The target is an acyltransferase MbtK/IucB-like conserved domain-containing protein from Flammeovirga sp. SJP92.

Target sequence: MVEFYYAPKDRVGQHYDAKIGDYGFHILAGPKEMVISQFTTHIFVYLLTFLFQQEEVERVVVEPDVNNEKIHVLNKRAGFIYDKKIEFEEKTAFLAFNNRSSFQKALDNIQLP

Starting minibinder sequence: MTQEEKDAEFERLIATFHAAVKEDGGPEALEAFEKFMRENPGMPPDEKFLELIQLMVDMNFPENQ

The predicted pose of the binder on its target:
């Protein structure tokens, strides 16, 4: 399941200079690992395409657990640029951002059917 | 952008997504996608695209049950 949130009102907004156009999402994945594939990459691309069709979304933020190595592969394929580590009570996370420019550049390197 | 233009763009995205599922999703994902499409002909295209994303995420990232 994907959960969307508004970053200035989320706990992540306490760890950086959150902007009015900042929206985030979580993919709620358990201990079983997702499969890194063309298809899971395409799903990620469609998720970001949906978000960037929303006019109020200027920047997408994610805060994946540093230990979730597979999600970092997908995030980087989709154009997320990693900024810094942030600390929550239950995890250490990377803070990463995407925008329409970075996402479009990423799309140029992805072969969709 | 007008609502008609937005709807048309989401219909094109759904078609592209359908092609990706046909090519790379496997038979279980394809059947689920097509069943959803058959069962929801009147759903607004933006909502339909989001629900199809959620369906494919649930089938391919299955763990937070």
């Amino acid at each position: 399941m994907v959960e969307f949130y508004y970053a200035p009102k989320d706990r992540v907004g306490q760890h950086y200079d959150a902007k009015i156009g900042d929206y985030g999402f979580h993919i709620l994945a358990g201990p079983k690992e997702m499969v890194i594939s063309q298809f899971t990459t395409h799903i990620f691309v469609y998720l970001l395409t949906f978000l960037f069709q929303q006019e109020e979304v200027e920047r997408v933020v994610v805060e994946p657990d540093v230990n979730n190595e597979k999600i970092h592969v997908l995030n980087k394929r989709a154009g997320f640029i990693y900024d810094k580590k942030i600390e929550f009570e239950e995890k250490t996370a990377f803070l990463a951002f995407n925008n329409r420019s970075s996402f479009q550049k990423a799309l140029d390197n992805i072969q969709l059917p | 952008m007008t609502q008609e233009e937005k709807d048309a763009e989401f219909e094109r995205l759904i078609a592209t997504f359908h092609a990706a599922v046909k090519e790379d999703g496997g038979p279980e994902a394809l059947e689920a996608f097509e069943k959803f499409m058959r069962e929801n002909p009147g759903m607004p295209p933006d909502e339909k695209f989001l629900e199809l994303i959620q369906l494919m995420v649930d089938m391919n990232f299955p763990e937070n049950q």

The structures and binding effects described here, however plausible, are computed predictions and have not been measured.

## Gln54Asp

After the mutation Gln54Asp in binder helix 3, the predicted affinity is lower than for the reference, the best design so far (here the starting sequence). Glutamine packs against target Val2 and hydrogen-bonds to its backbone. The shorter, charged aspartate keeps that bond but packs against target Met1 instead, so the lost packing on Val2 may be the cost. The reference stands.

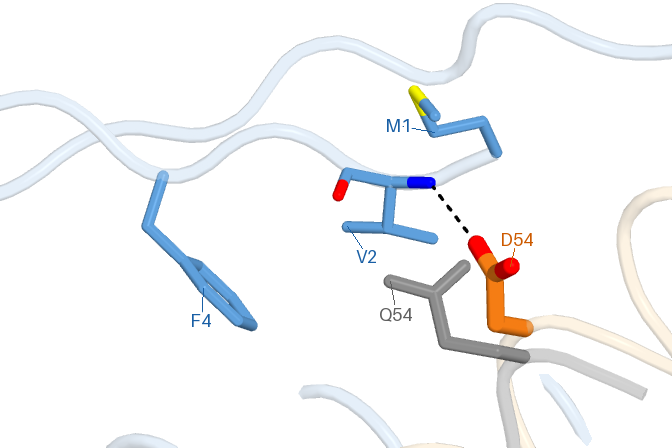
Gln54Asp beside target Met1, Val2 and Phe4, with the old side chain gray, the new one orange and target residues blue. In every panel, a dashed line is a polar contact in that particular model; the text goes by what most predictions agree on, which may be fewer bonds.

## Phe10Tyr

Carrying Phe10Tyr in helix 1, the binder is predicted to bind better than the reference. The ring still packs against target Phe50 and Gln53, and the added hydroxyl allows a hydrogen bond to target Gln54. Gaining a polar partner without sacrificing packing probably explains the improvement. This variant becomes the reference.

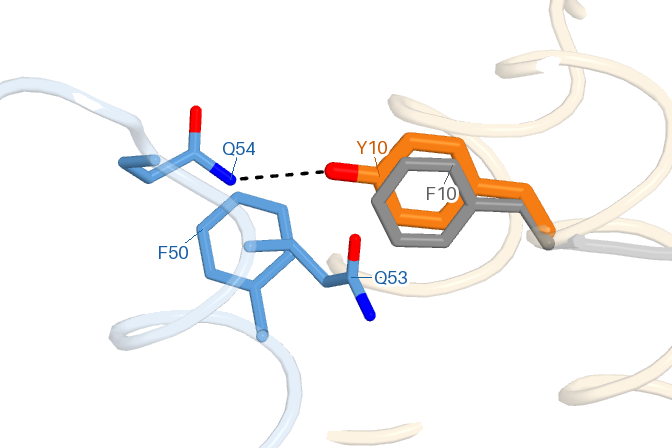
Phe10Tyr with target Phe50, Gln53 and Gln54.

## Phe49Asp

Set against the reference, Phe49Asp in helix 3 is far worse in predicted binding. The phenylalanine lies against two target rings, Tyr46 and Phe50, whereas the aspartate variant cannot be placed reliably on the target. A small, charged group is presumably a poor substitute on this aromatic surface, and the mutation is discarded.

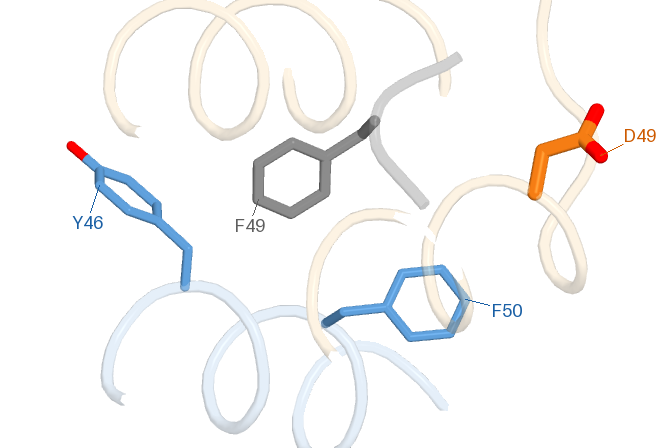
Phe49Asp with target Tyr46 and Phe50, the variant superposed on the reference pose.

## Glu9Tyr

Predicted binding strength for the helix 1 variant Glu9Tyr is far lower than for the reference. Glutamate only grazes target Gln53. Tyrosine packs against target Thr49, but the binder shifts, losing the hydrogen bond from its Phe17 backbone to target Tyr46 and the packing of its Ala29 on target Phe39. The bulky ring seems to gain its contact at the expense of the wider fit, and it is not kept.

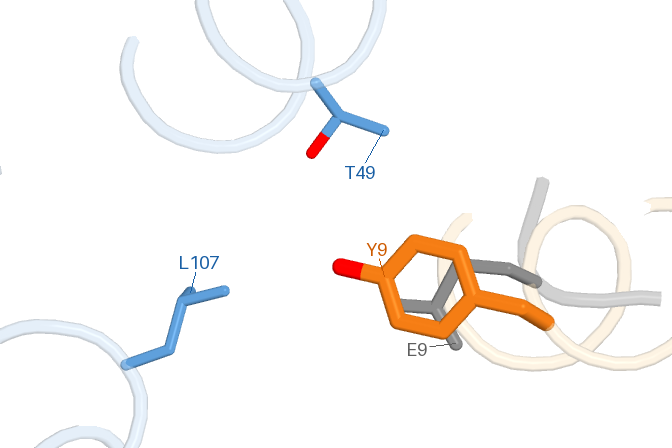
Glu9Tyr with target Thr49 and Leu107, the reference binder superposed on the new pose.

## Ala20Leu

After Ala20Leu in helix 1, the computed affinity is about the same. Alanine touches only target Pro113, while leucine also reaches Phe39, His42 and Tyr46. Losses elsewhere, including the hydrogen bond from the binder's Thr16 backbone to target Tyr46, may cancel the extra packing. Alanine stays in the reference.

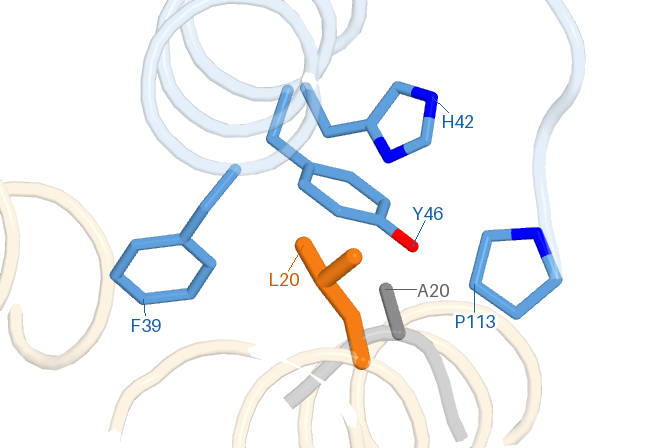
Ala20Leu among target Phe39, His42, Tyr46 and Pro113.

## Phe17Leu

With Phe17Leu in helix 1, the binder is predicted to be impaired relative to the reference. Leucine still packs against target Tyr46, but the backbone hydrogen bond to that residue disappears, as does the contact of binder Asn60 with target Ile43. Since both side chains are hydrophobic, the size and flat shape of the ring probably matter. Phenylalanine is retained.

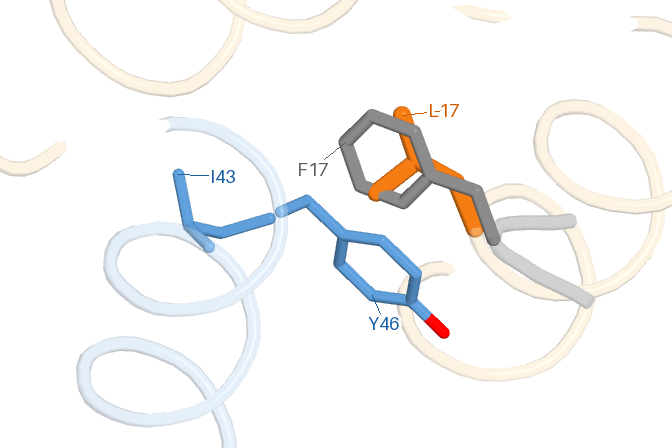
Phe17Leu with target Ile43 and Tyr46.

## Ala19Asn

Ala19Asn in helix 1 is roughly equivalent to the reference in modelled binding. Both residues merely brush target Pro113, so the new amide appears to have little to work with. The reference is unchanged.

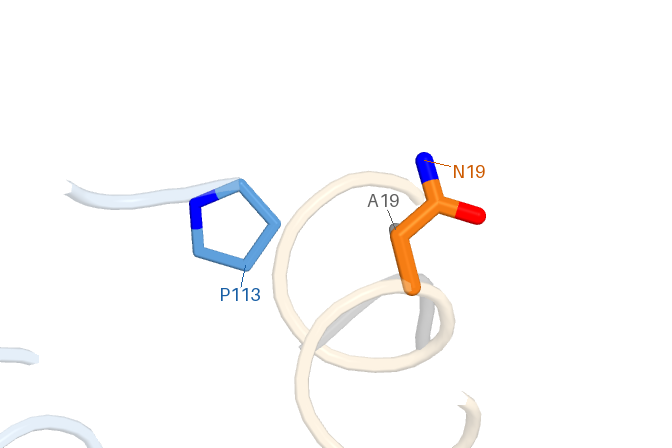
Ala19Asn near target Pro113.

## Phe49Val

Binding of the helix 3 variant Phe49Val is expected to be far weaker than that of the reference. Valine keeps contact with target Phe50 but no longer reaches Tyr46, and the binder's Phe17 backbone loses its bond to that tyrosine. Together with the aspartate result, this suggests that position 49 needs a hydrophobic side chain large enough to span both rings. Valine is rejected.

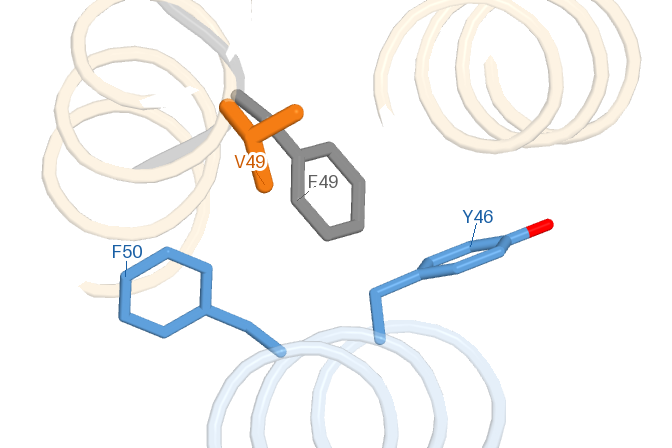
Phe49Val with target Tyr46 and Phe50.

## Met56Trp

After Met56Trp in helix 3, the predicted affinity is far lower. The slender, flexible methionine rests on target Ile43, while the tryptophan variant yields no dependable model of the complex. The rigid indole may simply be too large for the space. Methionine stays.

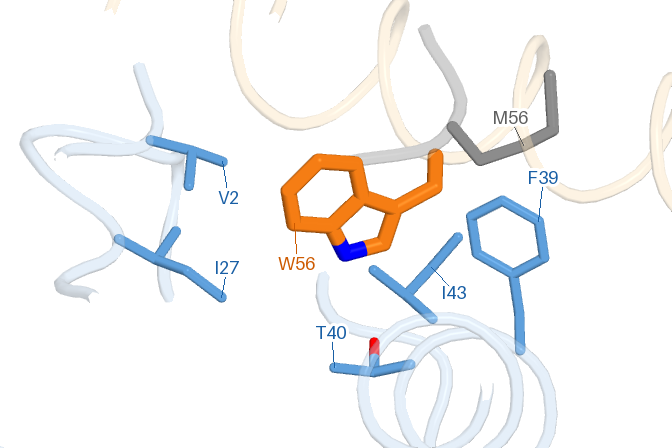
Met56Trp with target Val2, Ile27, Phe39, Thr40 and Ile43.

## Glu9Asp

Carrying Glu9Asp, the binder is essentially unchanged in predicted binding. Shortening this helix 1 side chain keeps its charge and removes only a glancing contact with target Gln53. The position seems to contribute little, although tyrosine shows that it can disturb the fit. Glutamate is retained.

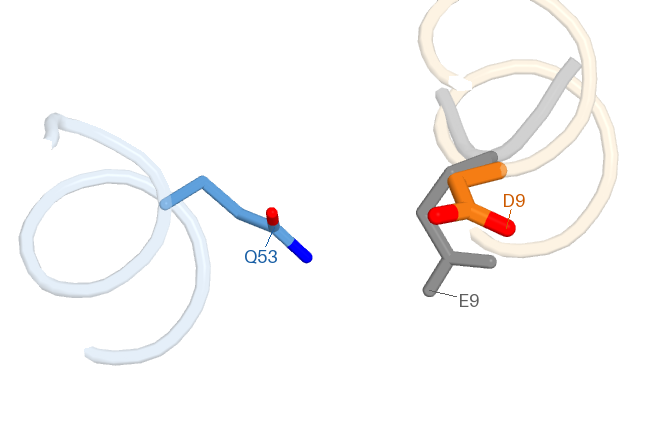
Glu9Asp near target Gln53.

## Glu23Met

Compared with the reference, Glu23Met in helix 1 comes out about even in computed binding. Methionine packs against target Pro113, which glutamate hardly reaches. This small nonpolar contact apparently adds too little to matter, and the mutation is not adopted.

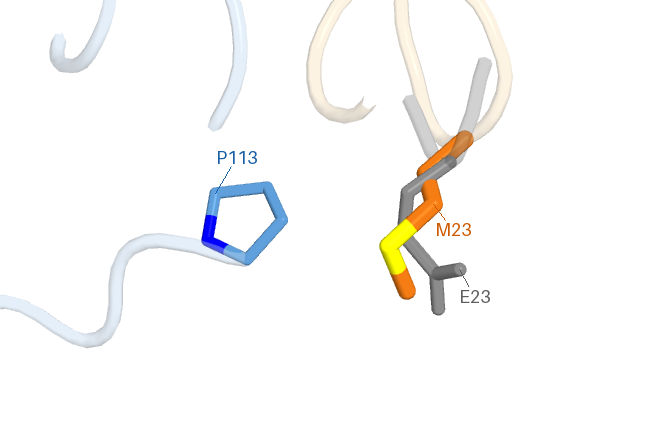
Glu23Met beside target Pro113.

## Lys6Tyr

Predicted binding strength for Lys6Tyr, in helix 1, falls far below that of the reference. Lysine has no consistent partner here, whereas tyrosine packs against target Gln53 and hydrogen-bonds to it. At the opposite end of the binder, Phe61 loses target Leu74 and Glu63 loses target Leu28. These changes do not clearly explain so large a drop. Lysine is kept.

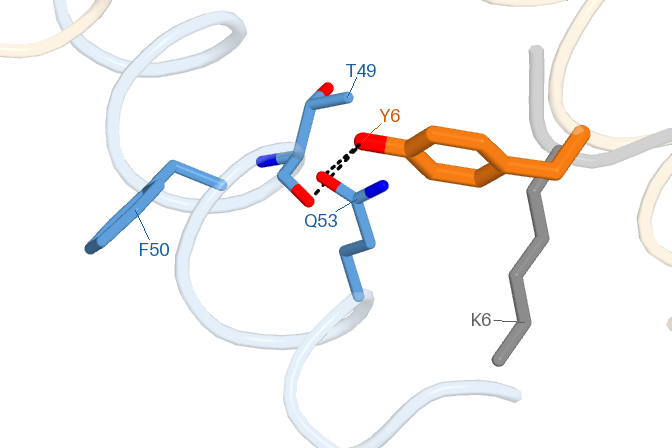
Lys6Tyr with target Thr49, Phe50 and Gln53, the reference binder superposed on the new pose.

## Gln54Met

After Gln54Met in helix 3, the modelled affinity is about the same. Methionine gives up the hydrogen bond to the backbone of target Val2 and the contact with Met1, but still packs against Val2. Aspartate kept the bond, lost that packing and fared worse, so a long, uncharged side chain may matter more here than the bond does. The reference keeps glutamine.

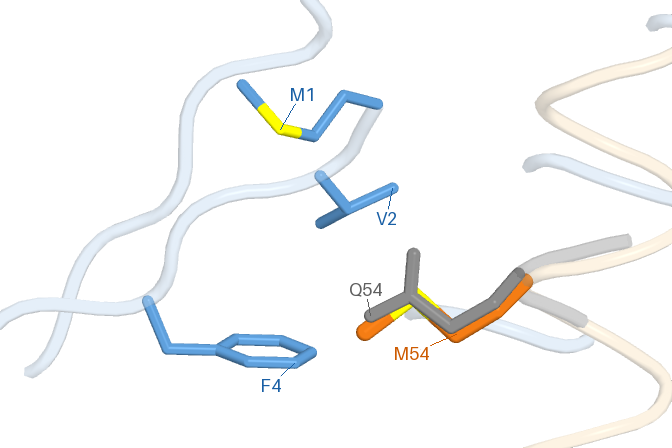
Gln54Met with target Met1, Val2 and Phe4.

## Asp46Arg

With Asp46Arg in helix 3, the binder is predicted to improve on the reference. Aspartate scarcely reaches target Phe50. Arginine packs against that ring and hydrogen-bonds to target Gln54, the two target residues likely suiting its long aliphatic stem and polar tip. This variant, which also carries Phe10Tyr, becomes the reference.

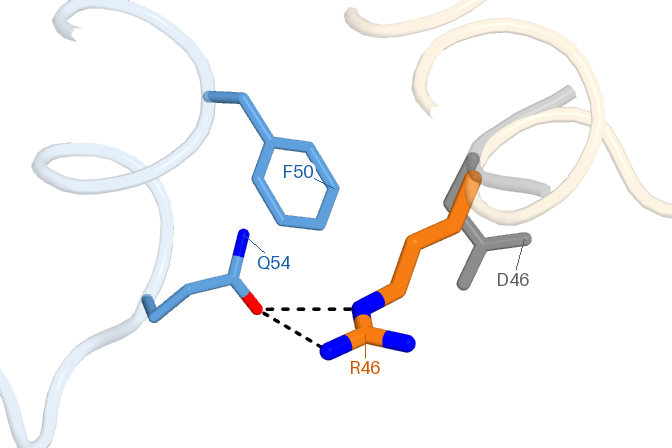
Asp46Arg with target Phe50 and Gln54.

## Thr16Gln and Asn60Phe

Together, Thr16Gln in helix 1 and Asn60Phe in helix 3 are far worse than the reference in predicted binding. Threonine packs against target Tyr46 and bonds to it through its backbone, whereas glutamine only skims target His42. Asparagine contacts target Phe39 and Ile43, and phenylalanine keeps only Phe39. Binder Tyr10 also loses its bond to target Gln54. Either mutation, or both, could be responsible, and neither is kept.

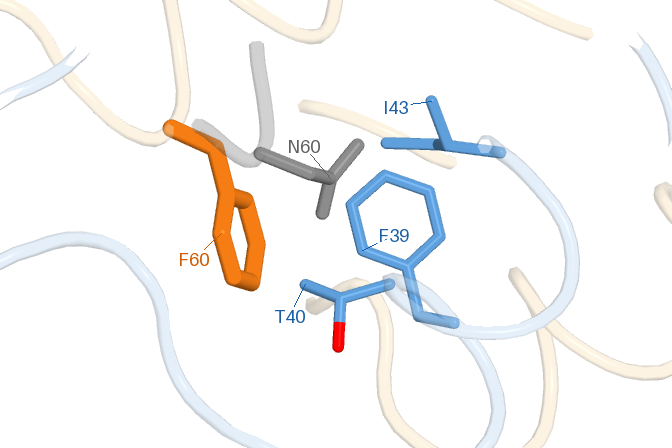
Asn60Phe with target Phe39, Thr40 and Ile43.

## Ala20Thr and Pro62Gly

Predicted binding is stronger than the reference's for the variant combining Ala20Thr in helix 1 with Pro62Gly in the C-terminal loop. Threonine extends alanine's contact with target Pro113 to Phe39, His42 and Tyr46, as leucine did, and also hydrogen-bonds to Tyr46. Glycine loses proline's packing on target Glu33 and Met34 but preserves the backbone-to-backbone bond with target Gly30. The threonine's bond and the loop's added flexibility are both plausible contributors, and this variant cannot separate them. Both mutations enter the reference.

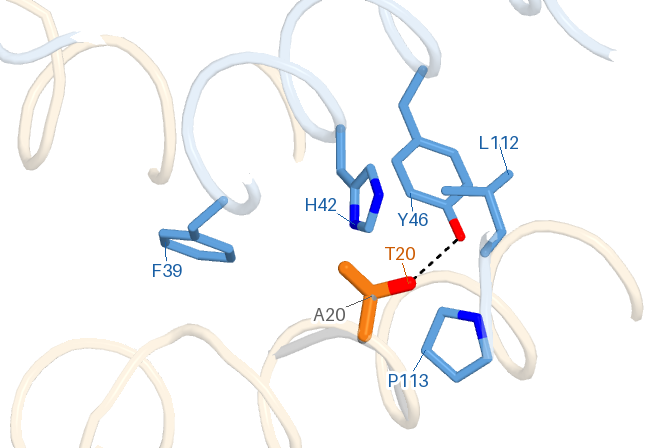
Ala20Thr among target Phe39, His42, Tyr46, Leu112 and Pro113.

## Val21Trp

After Val21Trp in helix 1, the expected affinity is far lower. The compact valine packs against target Phe39, but with tryptophan no binding arrangement is predicted with confidence. Crowding by the much larger side chain is a likely cause, and valine stays.

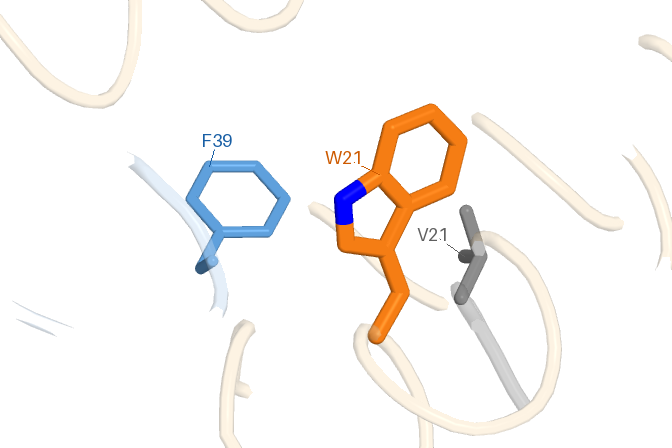
Val21Trp beside target Phe39.

## Gln65Trp

Carrying Gln65Trp at its C-terminus, the binder is about level with the reference in predicted binding. Neither side chain holds a lasting contact with the target, which probably explains why the added bulk makes little difference. The mutation is not adopted.

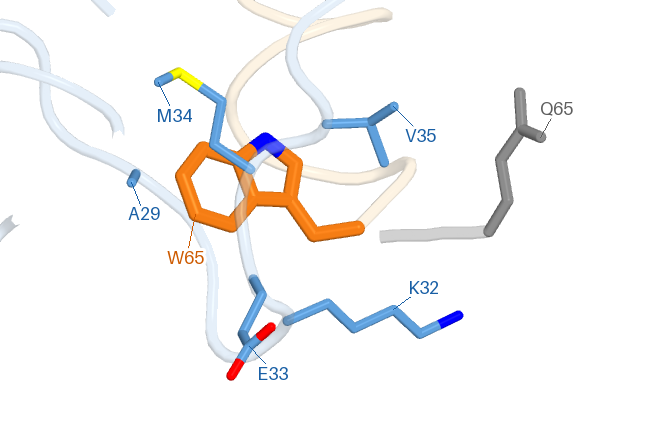
Gln65Trp with target Ala29, Lys32, Glu33, Met34 and Val35, the reference binder superposed on the new pose.

## The resulting design

The best design carries Phe10Tyr, Ala20Thr, Asp46Arg and Pro62Gly. It is predicted to bind far better than the starting minibinder, and its interface is modelled with confidence.

Final sequence: MTQEEKDAEYERLIATFHATVKEDGGPEALEAFEKFMRENPGMPPREKFLELIQLMVDMNFGENQ

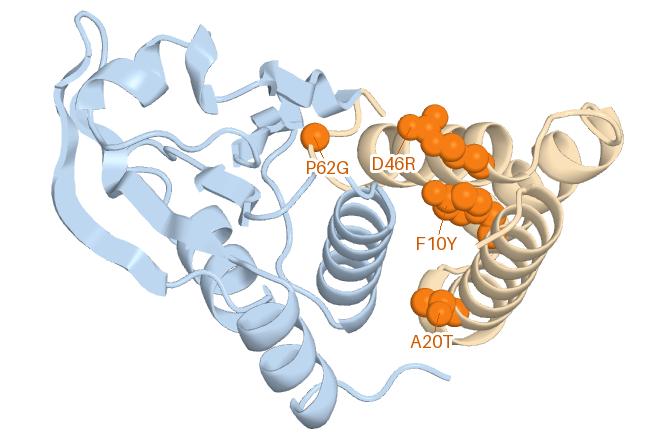
The final complex, with the target pale blue, the binder pale orange and the side chains that differ from the start as orange spheres.

## What the target asks of a binder

The predictions favor a close hydrophobic fit along the target helix bearing Phe39, Ile43, Tyr46 and Phe50. Binder positions 17 and 49 do best with phenylalanine among the residues tried, while a compact valine at 21 and a flexible methionine at 56 are preferred to tryptophan. Binder Leu13, Leu50, Ile53, Val57 and Phe61 extend the modelled packing, although no variant tests them.

Around this core, the predictions favor side chains that both pack and hydrogen-bond. Binder Tyr10 and Arg46 each reach target Gln54, and binder Thr20 bonds to target Tyr46, though its benefit is seen only together with Gly62. At binder position 54, a long, neutral glutamine or methionine suits target Val2 better than aspartate does.

The changes to avoid, by these predictions, are smaller residues at binder positions 17 and 49, tryptophan at 21 or 56, tyrosine at 6 or 9, and the pairing of Gln16 with Phe60. The substitutions tried at positions 19, 23 and 65 make little difference. A new contact is most promising when it leaves the rest of the interface in place.